# Side-chain replacements in a minibinder against ribosomal protein uL6

The target is large ribosomal subunit protein uL6.

Target sequence: MSRIGLKTIEVPDSVTVTKEGDNITVKGPKGELTRYFDPKITFEQNDGEINFSRSSESDKALHGTERANLASMIEGVLNGYKKTLKLIGVGYRAQAQGNKITLNVGYSHPVVLTAPEGVSVKATSATDVEVEGVSKQDVGQFAAEIRAVRPPEPYKGKGIRYVDEYVRRKEGKTGK

Starting binder sequence: DLSPAEAEFREAFARFYIRVRRAMKYEFRRARGGDDDDDDAQEAFDEFLDRLNNRLYDIGYARWKAANQ

Folding the sequences together gives this model.
Amino acid sequence: MSRIGLKTIEVPDSVTVTKEGDNITVKGPKGELTRYFDPKITFEQNDGEINFSRSSESDKALHGTERANLASMIEGVLNGYKKTLKLIGVGYRAQAQGNKITLNVGYSHPVVLTAPEGVSVKATSATDVEVEGVSKQDVGQFAAEIRAVRPPEPYKGKGIRYVDEYVRRKEGKTGK
Amino acid sequence: DLSPAEAEFREAFARFYIRVRRAMKYEFRRARGGDDDDDDAQEAFDEFLDRLNNRLYDIGYARWKAANQ
């Protein structure tokens, strides 16, 4: 059954998508990813386009999920995923070496976190941190972990935040 | 210039405290019925969490150091 209006996935020239059994491997300039795809969803690749189809309407949600997963893998290996964090506060600073990030954020001790495999971390300045990788989930999770070390507070805005994060600033009752 | 063992301790503590902070903030919010508008109570609680972090770290580090001497 053909589904007119189902979007195909375009595969850029620099990205290779292959299937072995039920596993799909996506290779690109930023790396590669392999993921199991449910065999109820058929995979067809023609002339740089990929179509997923389903055997029944009851698999509609699965079809959408597997299509979204493949699109995410292609984007990840093509351009990568990146989160940028800022440290706000007097004396707050970050240092990255290898796969570790060290955060000095107002505790009595520095905080050290290790990036998982497939994720890189760097301090582009003493107060700017970039987390990159091919997996959207892994990048997001590690960036969230860094932020969780010292989340932003509303009065002075001190803490670790995403570069595009809105942090509500409050006029405190103690006399602004 | 941390030894591998000291770096491992510091990271384990960091991941532990992140979970503690999350759990403590959840329980604090539940105790207030989800009301986030009391800024003085929130600020006092955040200061408490800072002191807790520092104290737990000092205790853990001293025990780790004694065990690794």

All structures and binding outcomes here are computed, and none has been measured in an experiment.

## Step 1: Position 21

The binder's Arg21, in its first helix, rests against target Pro151. Should I worry that tryptophan in place of Arg21 might wreck binding?

No, it seems to leave predicted binding alone. Tryptophan finds no lasting partner, though binder Tyr17 and Asn54 gain contact with target Tyr107, which may compensate. The starting design remains the parent, the best design so far and the basis for the next step.

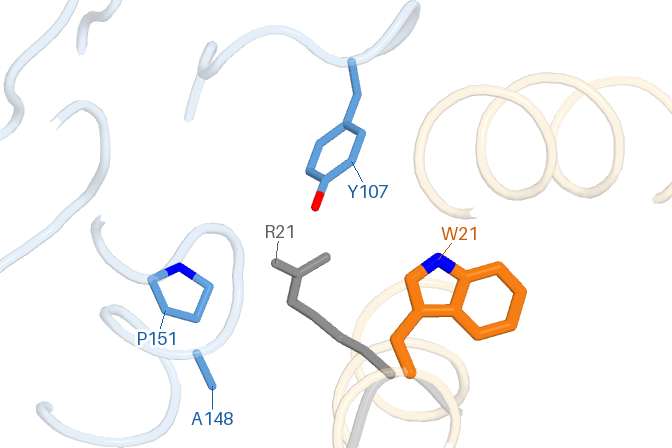
Tryptophan (orange) in place of binder Arg21 (gray), with target Tyr107, Ala148 and Pro151 (blue). In every panel, a dashed line is a polar contact in that particular model; some don't hold up in repeat predictions, and the text doesn't count them.

## Step 2: Position 54

Asn54, in the binder's second helix, lies against Ser108 in a target loop and hydrogen-bonds to its backbone and side chain. What does isoleucine in place of Asn54 do to the strength of the complex?

It is predicted to weaken it greatly. No reliable bound structure emerges, plausibly because a hydrocarbon side chain cannot supply either hydrogen bond. Asn54 stays.

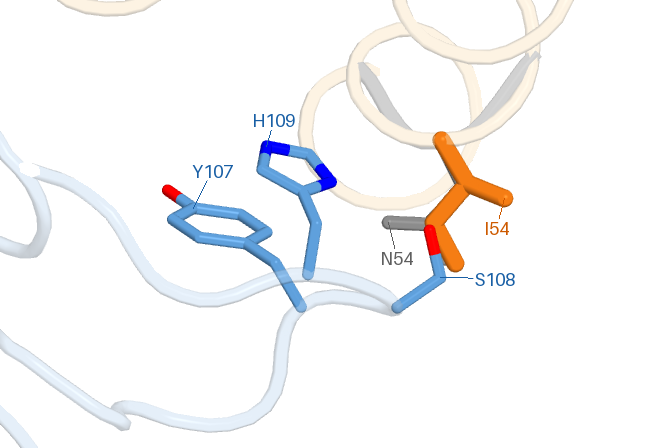
Isoleucine in place of Asn54, overlaid on the parent's pose beside target Tyr107, Ser108 and His109.

## Step 3: Position 21

Will the target be bound less tightly with lysine in place of Arg21, the binder's contact with target Pro151?

No, about equally tightly, according to the prediction. Lysine hydrogen-bonds to target Tyr107 and the backbone of Ala148 and Val149, apparently an even trade for arginine's packing. The parent is unchanged.

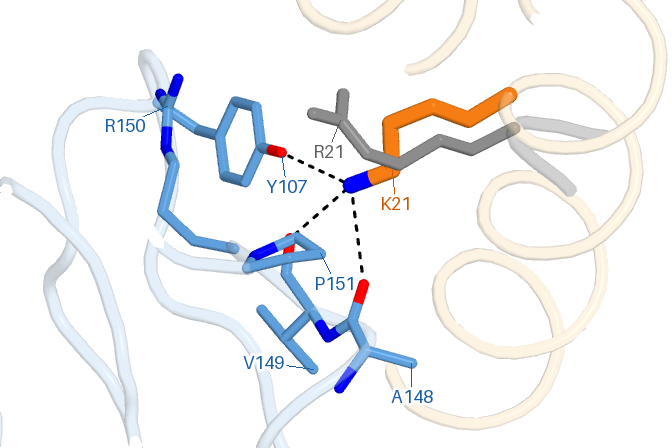
Lysine in place of Arg21, with target Tyr107, Ala148, Val149 and Pro151.

## Step 4: Position 39

Asp39, early in the binder's second helix, touches and hydrogen-bonds to target Tyr155. Suppose I introduce tyrosine in place of Asp39: what happens to binding?

Predicted binding increases greatly. The ring lies against target Pro154 and Lys170, while binder Glu43 and Asp46 take up contact with target Tyr155, Asp46 through a hydrogen bond. A broad aromatic side chain probably covers these target loops better than a short acid. This variant becomes the parent.

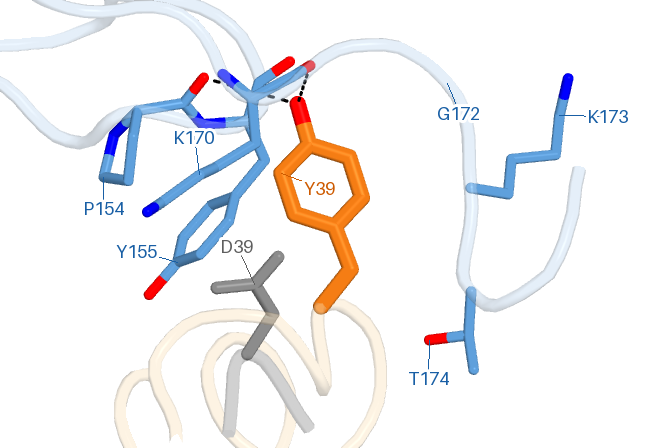
Tyrosine in place of Asp39, with target Pro154, Tyr155 and Lys170.

## Step 5: Position 42

Gln42, in the binder's second helix, only grazes target Pro154 and Tyr155. Should I be concerned about valine in place of Gln42?

Yes, binding is predicted to worsen sharply, and the binder's placement becomes uncertain. Such light contacts do not explain the loss, although valine, branched near the backbone, generally suits helices poorly. Gln42 is kept.

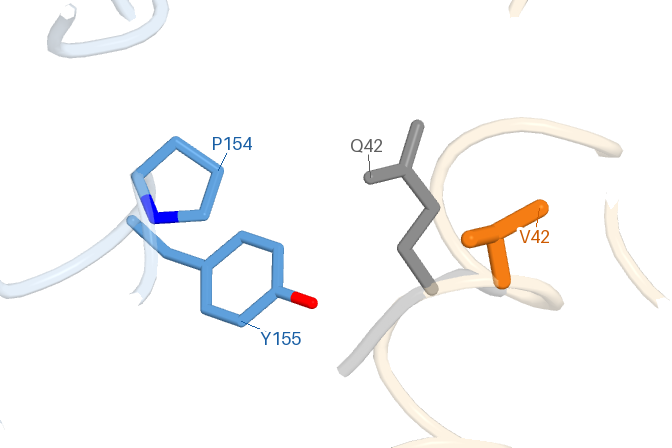
Valine in place of Gln42, overlaid on the parent's pose beside target Pro154 and Tyr155.

## Step 6: Position 18

Ile18, in the binder's first helix, nestles against Ala148 and Val149 on a target helix. How does glutamine in place of Ile18 affect the strength of the complex?

The modelled complex is much weaker. Glutamine still touches target Ala148 and hydrogen-bonds to the backbone of Glu145, but loses Val149. The new bond apparently cannot repay the cost of putting a polar amide on a hydrophobic patch. Ile18 stays.

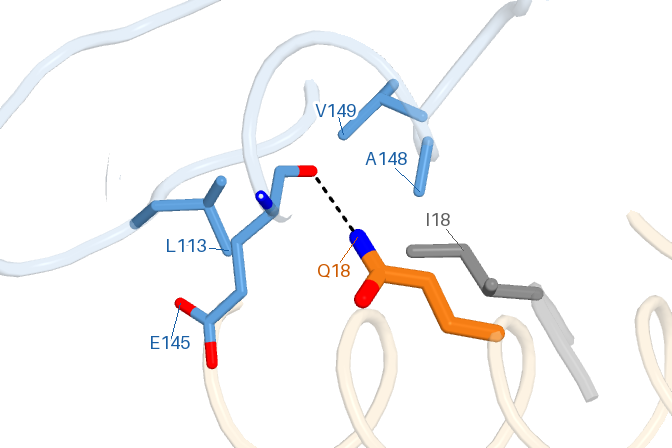
Glutamine in place of Ile18, with target Glu145, Ala148 and Val149.

## Step 7: Positions 11, 36 and 53

The binder's first-helix Glu11 lies on target strand residues Leu113 and Thr114, hydrogen-bonding to the latter. Its loop residue Asp36 has no regular partner, and its second-helix Asn53 touches target Tyr107. Will the target be held less tightly with leucine in place of Glu11, glutamine in place of Asp36 and methionine in place of Asn53?

Yes, far less tightly in the prediction, with no trustworthy bound arrangement. Losing the hydrogen bonds at position 11 could matter, but no single replacement can be blamed. None is kept.

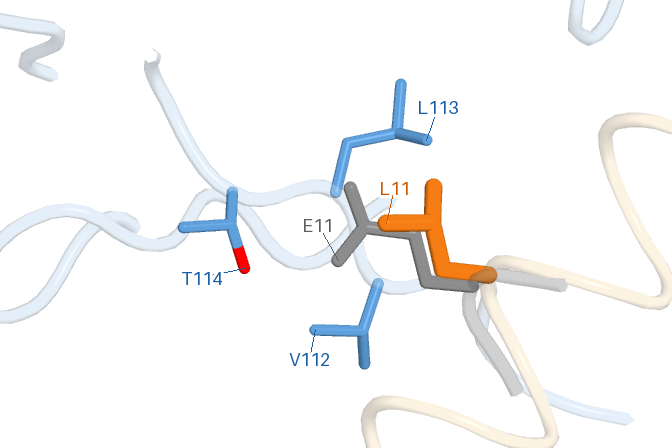
Leucine in place of Glu11, overlaid on the parent's pose beside target Val112, Leu113 and Thr114.

## Step 8: Position 21

In this parent, Arg21 merely brushes target Tyr107, Ala148 and Pro151. If I put leucine in place of Arg21, what happens to binding?

Computed binding decreases steeply. Leucine sits against target Pro151, and the backbone of binder Tyr39 gains a hydrogen bond to target Tyr155, but binder Glu43 and Asp46 lose their hold on that residue. The cost may therefore come from a shift elsewhere in the interface. Arg21 stays.

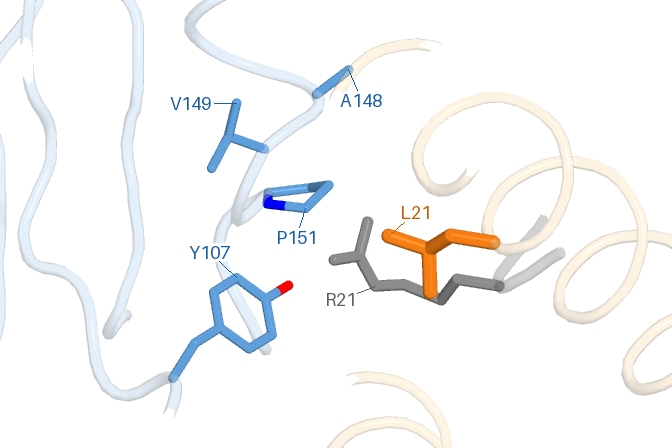
Leucine in place of Arg21, with target Tyr107, Ala148 and Pro151.

## Step 9: Positions 10, 14 and 37

On the binder's first helix, Arg10 skims target Pro110 and Val112, and Ala14 skims target Val111 and Leu113. Binder loop residue Asp37 makes no persistent contact. Should I worry about tyrosine in place of Arg10, valine in place of Ala14 and glutamate in place of Asp37?

Yes, binding is expected to be much worse, and the binder cannot be placed reliably. Bulkier shapes might crowd the target strand, though the three effects cannot be separated. The parent stands.

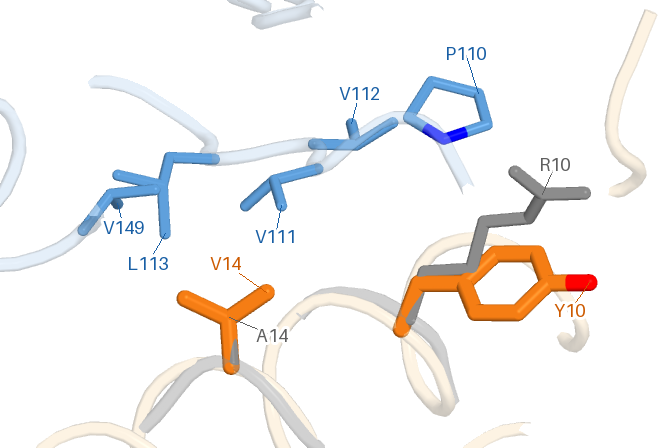
Valine in place of Ala14 and tyrosine in place of Arg10, overlaid on the parent's pose beside target Pro110 through Leu113.

## Step 10: Position 21

Binder Arg21 still sits at the edge of target Tyr107, Ala148 and Pro151. What does threonine in place of Arg21 do to the complex?

It weakens it, by prediction, so Arg21 remains. Threonine makes no lasting contact, and binder Asp46 stops packing against target Tyr155. Reach may matter, since lysine and tryptophan are tolerated while the shorter leucine and threonine are not, but those pairs are tested in different parents.

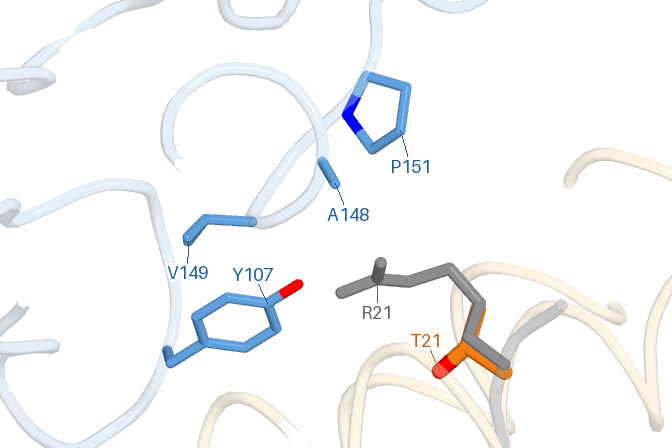
Threonine in place of Arg21, with target Tyr107, Ala148 and Pro151.

## Step 11: Position 57

Tyr57, in the binder's second helix, leans on target His109. Will the target be bound less tightly with phenylalanine in place of Tyr57?

No, it is predicted to be bound more tightly. The ring still meets target His109, and binder Arg15 gains packing against target Glu145. The hydroxyl thus seems dispensable, though the local contacts do not explain why removing it helps. Phe57 joins the parent.

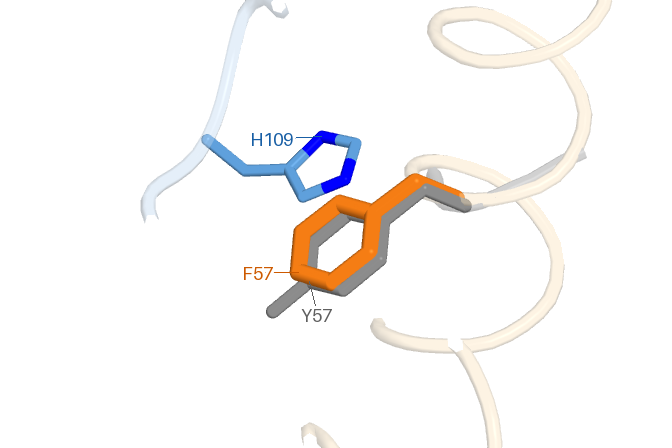
Phenylalanine in place of Tyr57, with target His109.

## Step 12: Positions 11, 26 and 40

Binder Glu11 holds target Leu113 and Thr114, Tyr26 in the same helix has no steady partner, and second-helix Asp40 forms a salt bridge with target Lys170. What happens to binding if I introduce threonine in place of Glu11, alanine in place of Tyr26 and glutamate in place of Asp40?

Modelled binding increases, and all three are carried forward. Thr11 keeps the old contacts and adds hydrogen bonds to the backbone of target Val112, one from its own backbone. Binder Leu2 also reaches that valine, while Ala26 and Glu40 have no lasting target contact. The shorter threonine may let the helix approach the strand, but its contribution is not isolated.

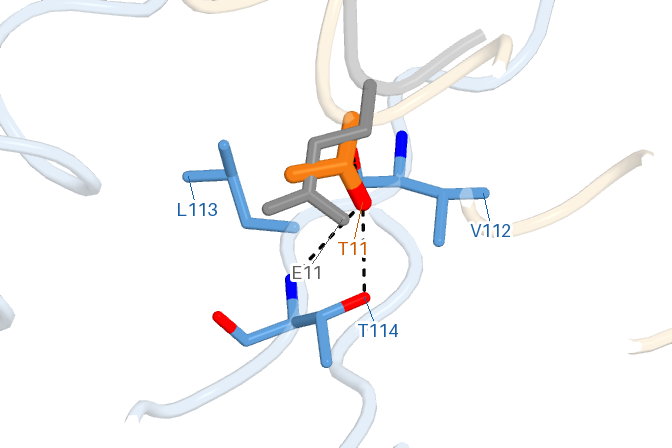
Threonine in place of Glu11, with target Val112, Leu113 and Thr114.

## Step 13: Position 14

Binder Ala14 now sits against target Leu113. Is there reason to fear that tyrosine in place of Ala14 might spoil binding?

Yes, predicted binding worsens greatly. Tyrosine touches target Val111, Leu113 and Val149 and hydrogen-bonds to the Val149 backbone, yet binder Thr11 and Ile18 lose packing against target Thr114 and Val149, respectively. The large ring probably displaces its neighbours. Ala14 stays.

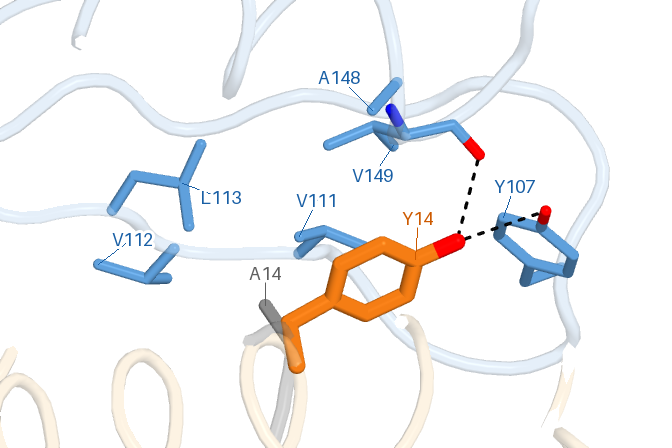
Tyrosine in place of Ala14, with target Val111, Leu113 and Val149.

## Step 14: Position 54

Binder Asn54 still hydrogen-bonds to target Ser108. What does aspartate in place of Asn54 do to the strength of the complex?

Nothing notable is predicted. Aspartate preserves the packing and hydrogen bonds, which, set beside the isoleucine result, suggests that a compact polar group is what counts. The parent keeps Asn54.

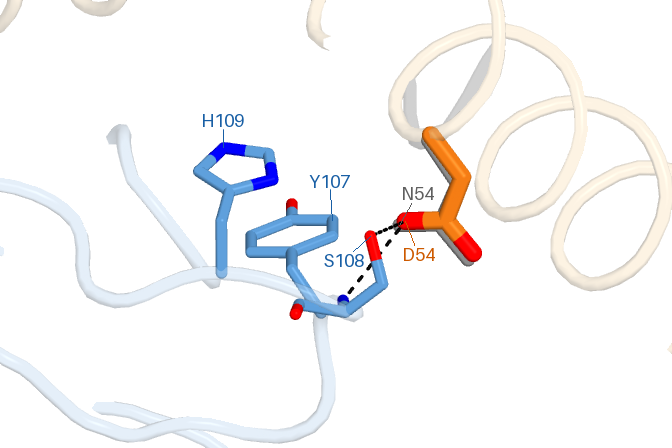
Aspartate in place of Asn54, with target Tyr107, Ser108 and His109.

## Step 15: Positions 7, 13 and 39

In the binder's first helix, Ala7 touches target Lys100 and Phe13 grazes target His109. Binder Tyr39 lies against target Tyr155 and Lys170. Will the grip loosen with glutamate in place of Ala7, threonine in place of Phe13 and histidine in place of Tyr39?

Yes, the computed grip is looser. Glu7 adds a salt bridge to target Lys100, but Thr13 has no stable contact and His39 loses target Lys170. Binder Leu2 leaves target Val112, and binder Arg21 leaves target Pro151 and sits near the target's like-charged Arg150. Together these costs seem to outweigh the bridge, and none of the replacements is kept.

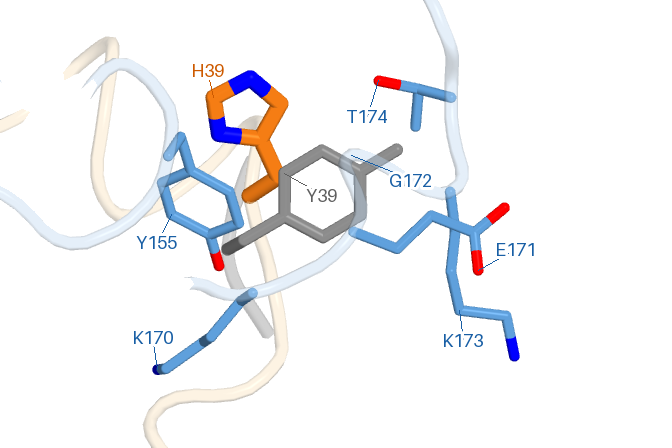
Histidine in place of Tyr39, with target Tyr155 and Lys170.

## Step 16: Position 64

Trp64, late in the binder's second helix, has no regular contact with the target. Say I put phenylalanine in place of Trp64: what happens to binding?

Predicted binding stays put, probably because phenylalanine does not engage the target either. The parent is retained.

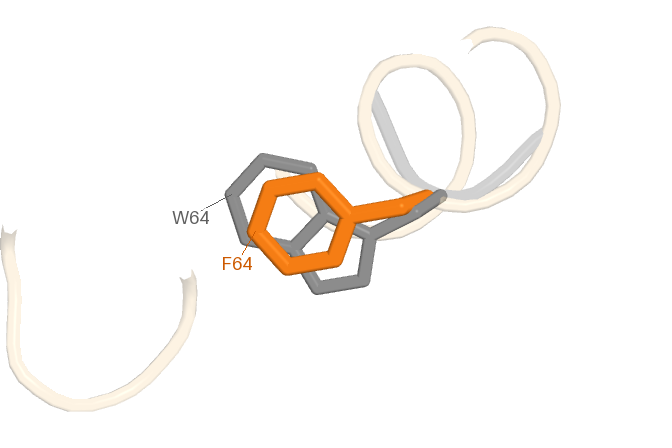
Phenylalanine in place of Trp64, with no target residue near enough to draw.

## Step 17: Positions 2, 46 and 53

Leu2, near the binder's amino terminus, touches target Val112. Binder Asp46 brushes target Tyr155, and binder Asn53 rests on target Tyr107 and hydrogen-bonds to His109. Should isoleucine in place of Leu2, leucine in place of Asp46 and aspartate in place of Asn53 worry me?

Yes, binding is predicted to worsen. Ile2 and Asp53 keep the old contacts, while Leu46 only skims target Glu153. Binder Arg21 even gains a hydrogen bond to target Tyr107, and binder Asp37 a salt bridge to target Lys170, so the contacts leave the decline unexplained. The parent stands.

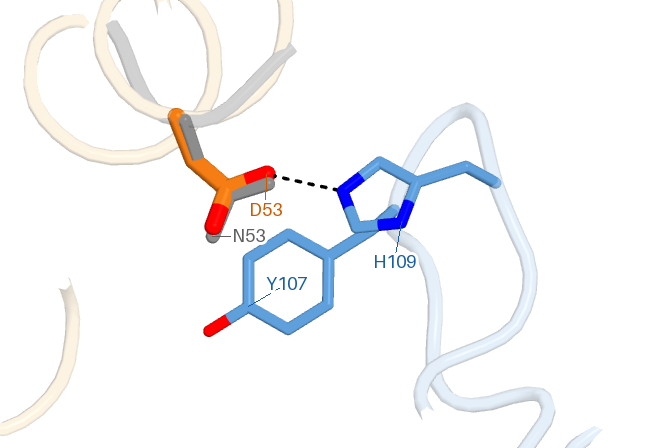
Aspartate in place of Asn53, with target Tyr107 and His109.

## Which design ranks highest?

The step 12 variant does, with predicted binding far better than the start. It carries Thr11, Ala26, Tyr39, Glu40 and Phe57.

Final sequence: DLSPAEAEFRTAFARFYIRVRRAMKAEFRRARGGDDDDYEAQEAFDEFLDRLNNRLFDIGYARWKAANQ

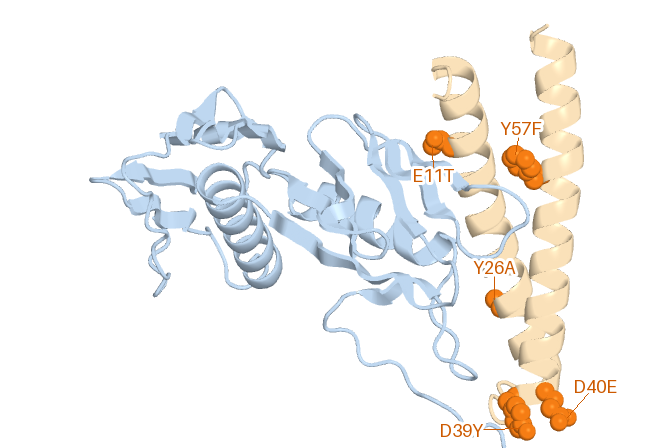
The final complex, with the target pale blue, the binder pale orange and side chains that differ from the start as orange spheres.

## What does this target want from a binder?

On the binder's first helix, the predictions favor a hydrogen-bonding residue such as threonine at 11 against the target's Val112 to Thr114 strand, a small one at 14, and a hydrophobic one at 18 against target Ala148 and Val149. A long side chain seems safest at 21.

On the second helix, they favor tyrosine at 39 by target Tyr155 and Lys170, glutamine over valine at 42, asparagine or aspartate at 54 for target Ser108, and phenylalanine at 57 on target His109. Binder Arg15 and Asp50 form modelled salt bridges with target Glu145 and Arg150, though neither is varied.

The predictions argue against bulk at 14, a polar amide at 18, shorter side chains at 21 and a hydrocarbon at 54. They also warn against adding a contact at the expense of those already in place.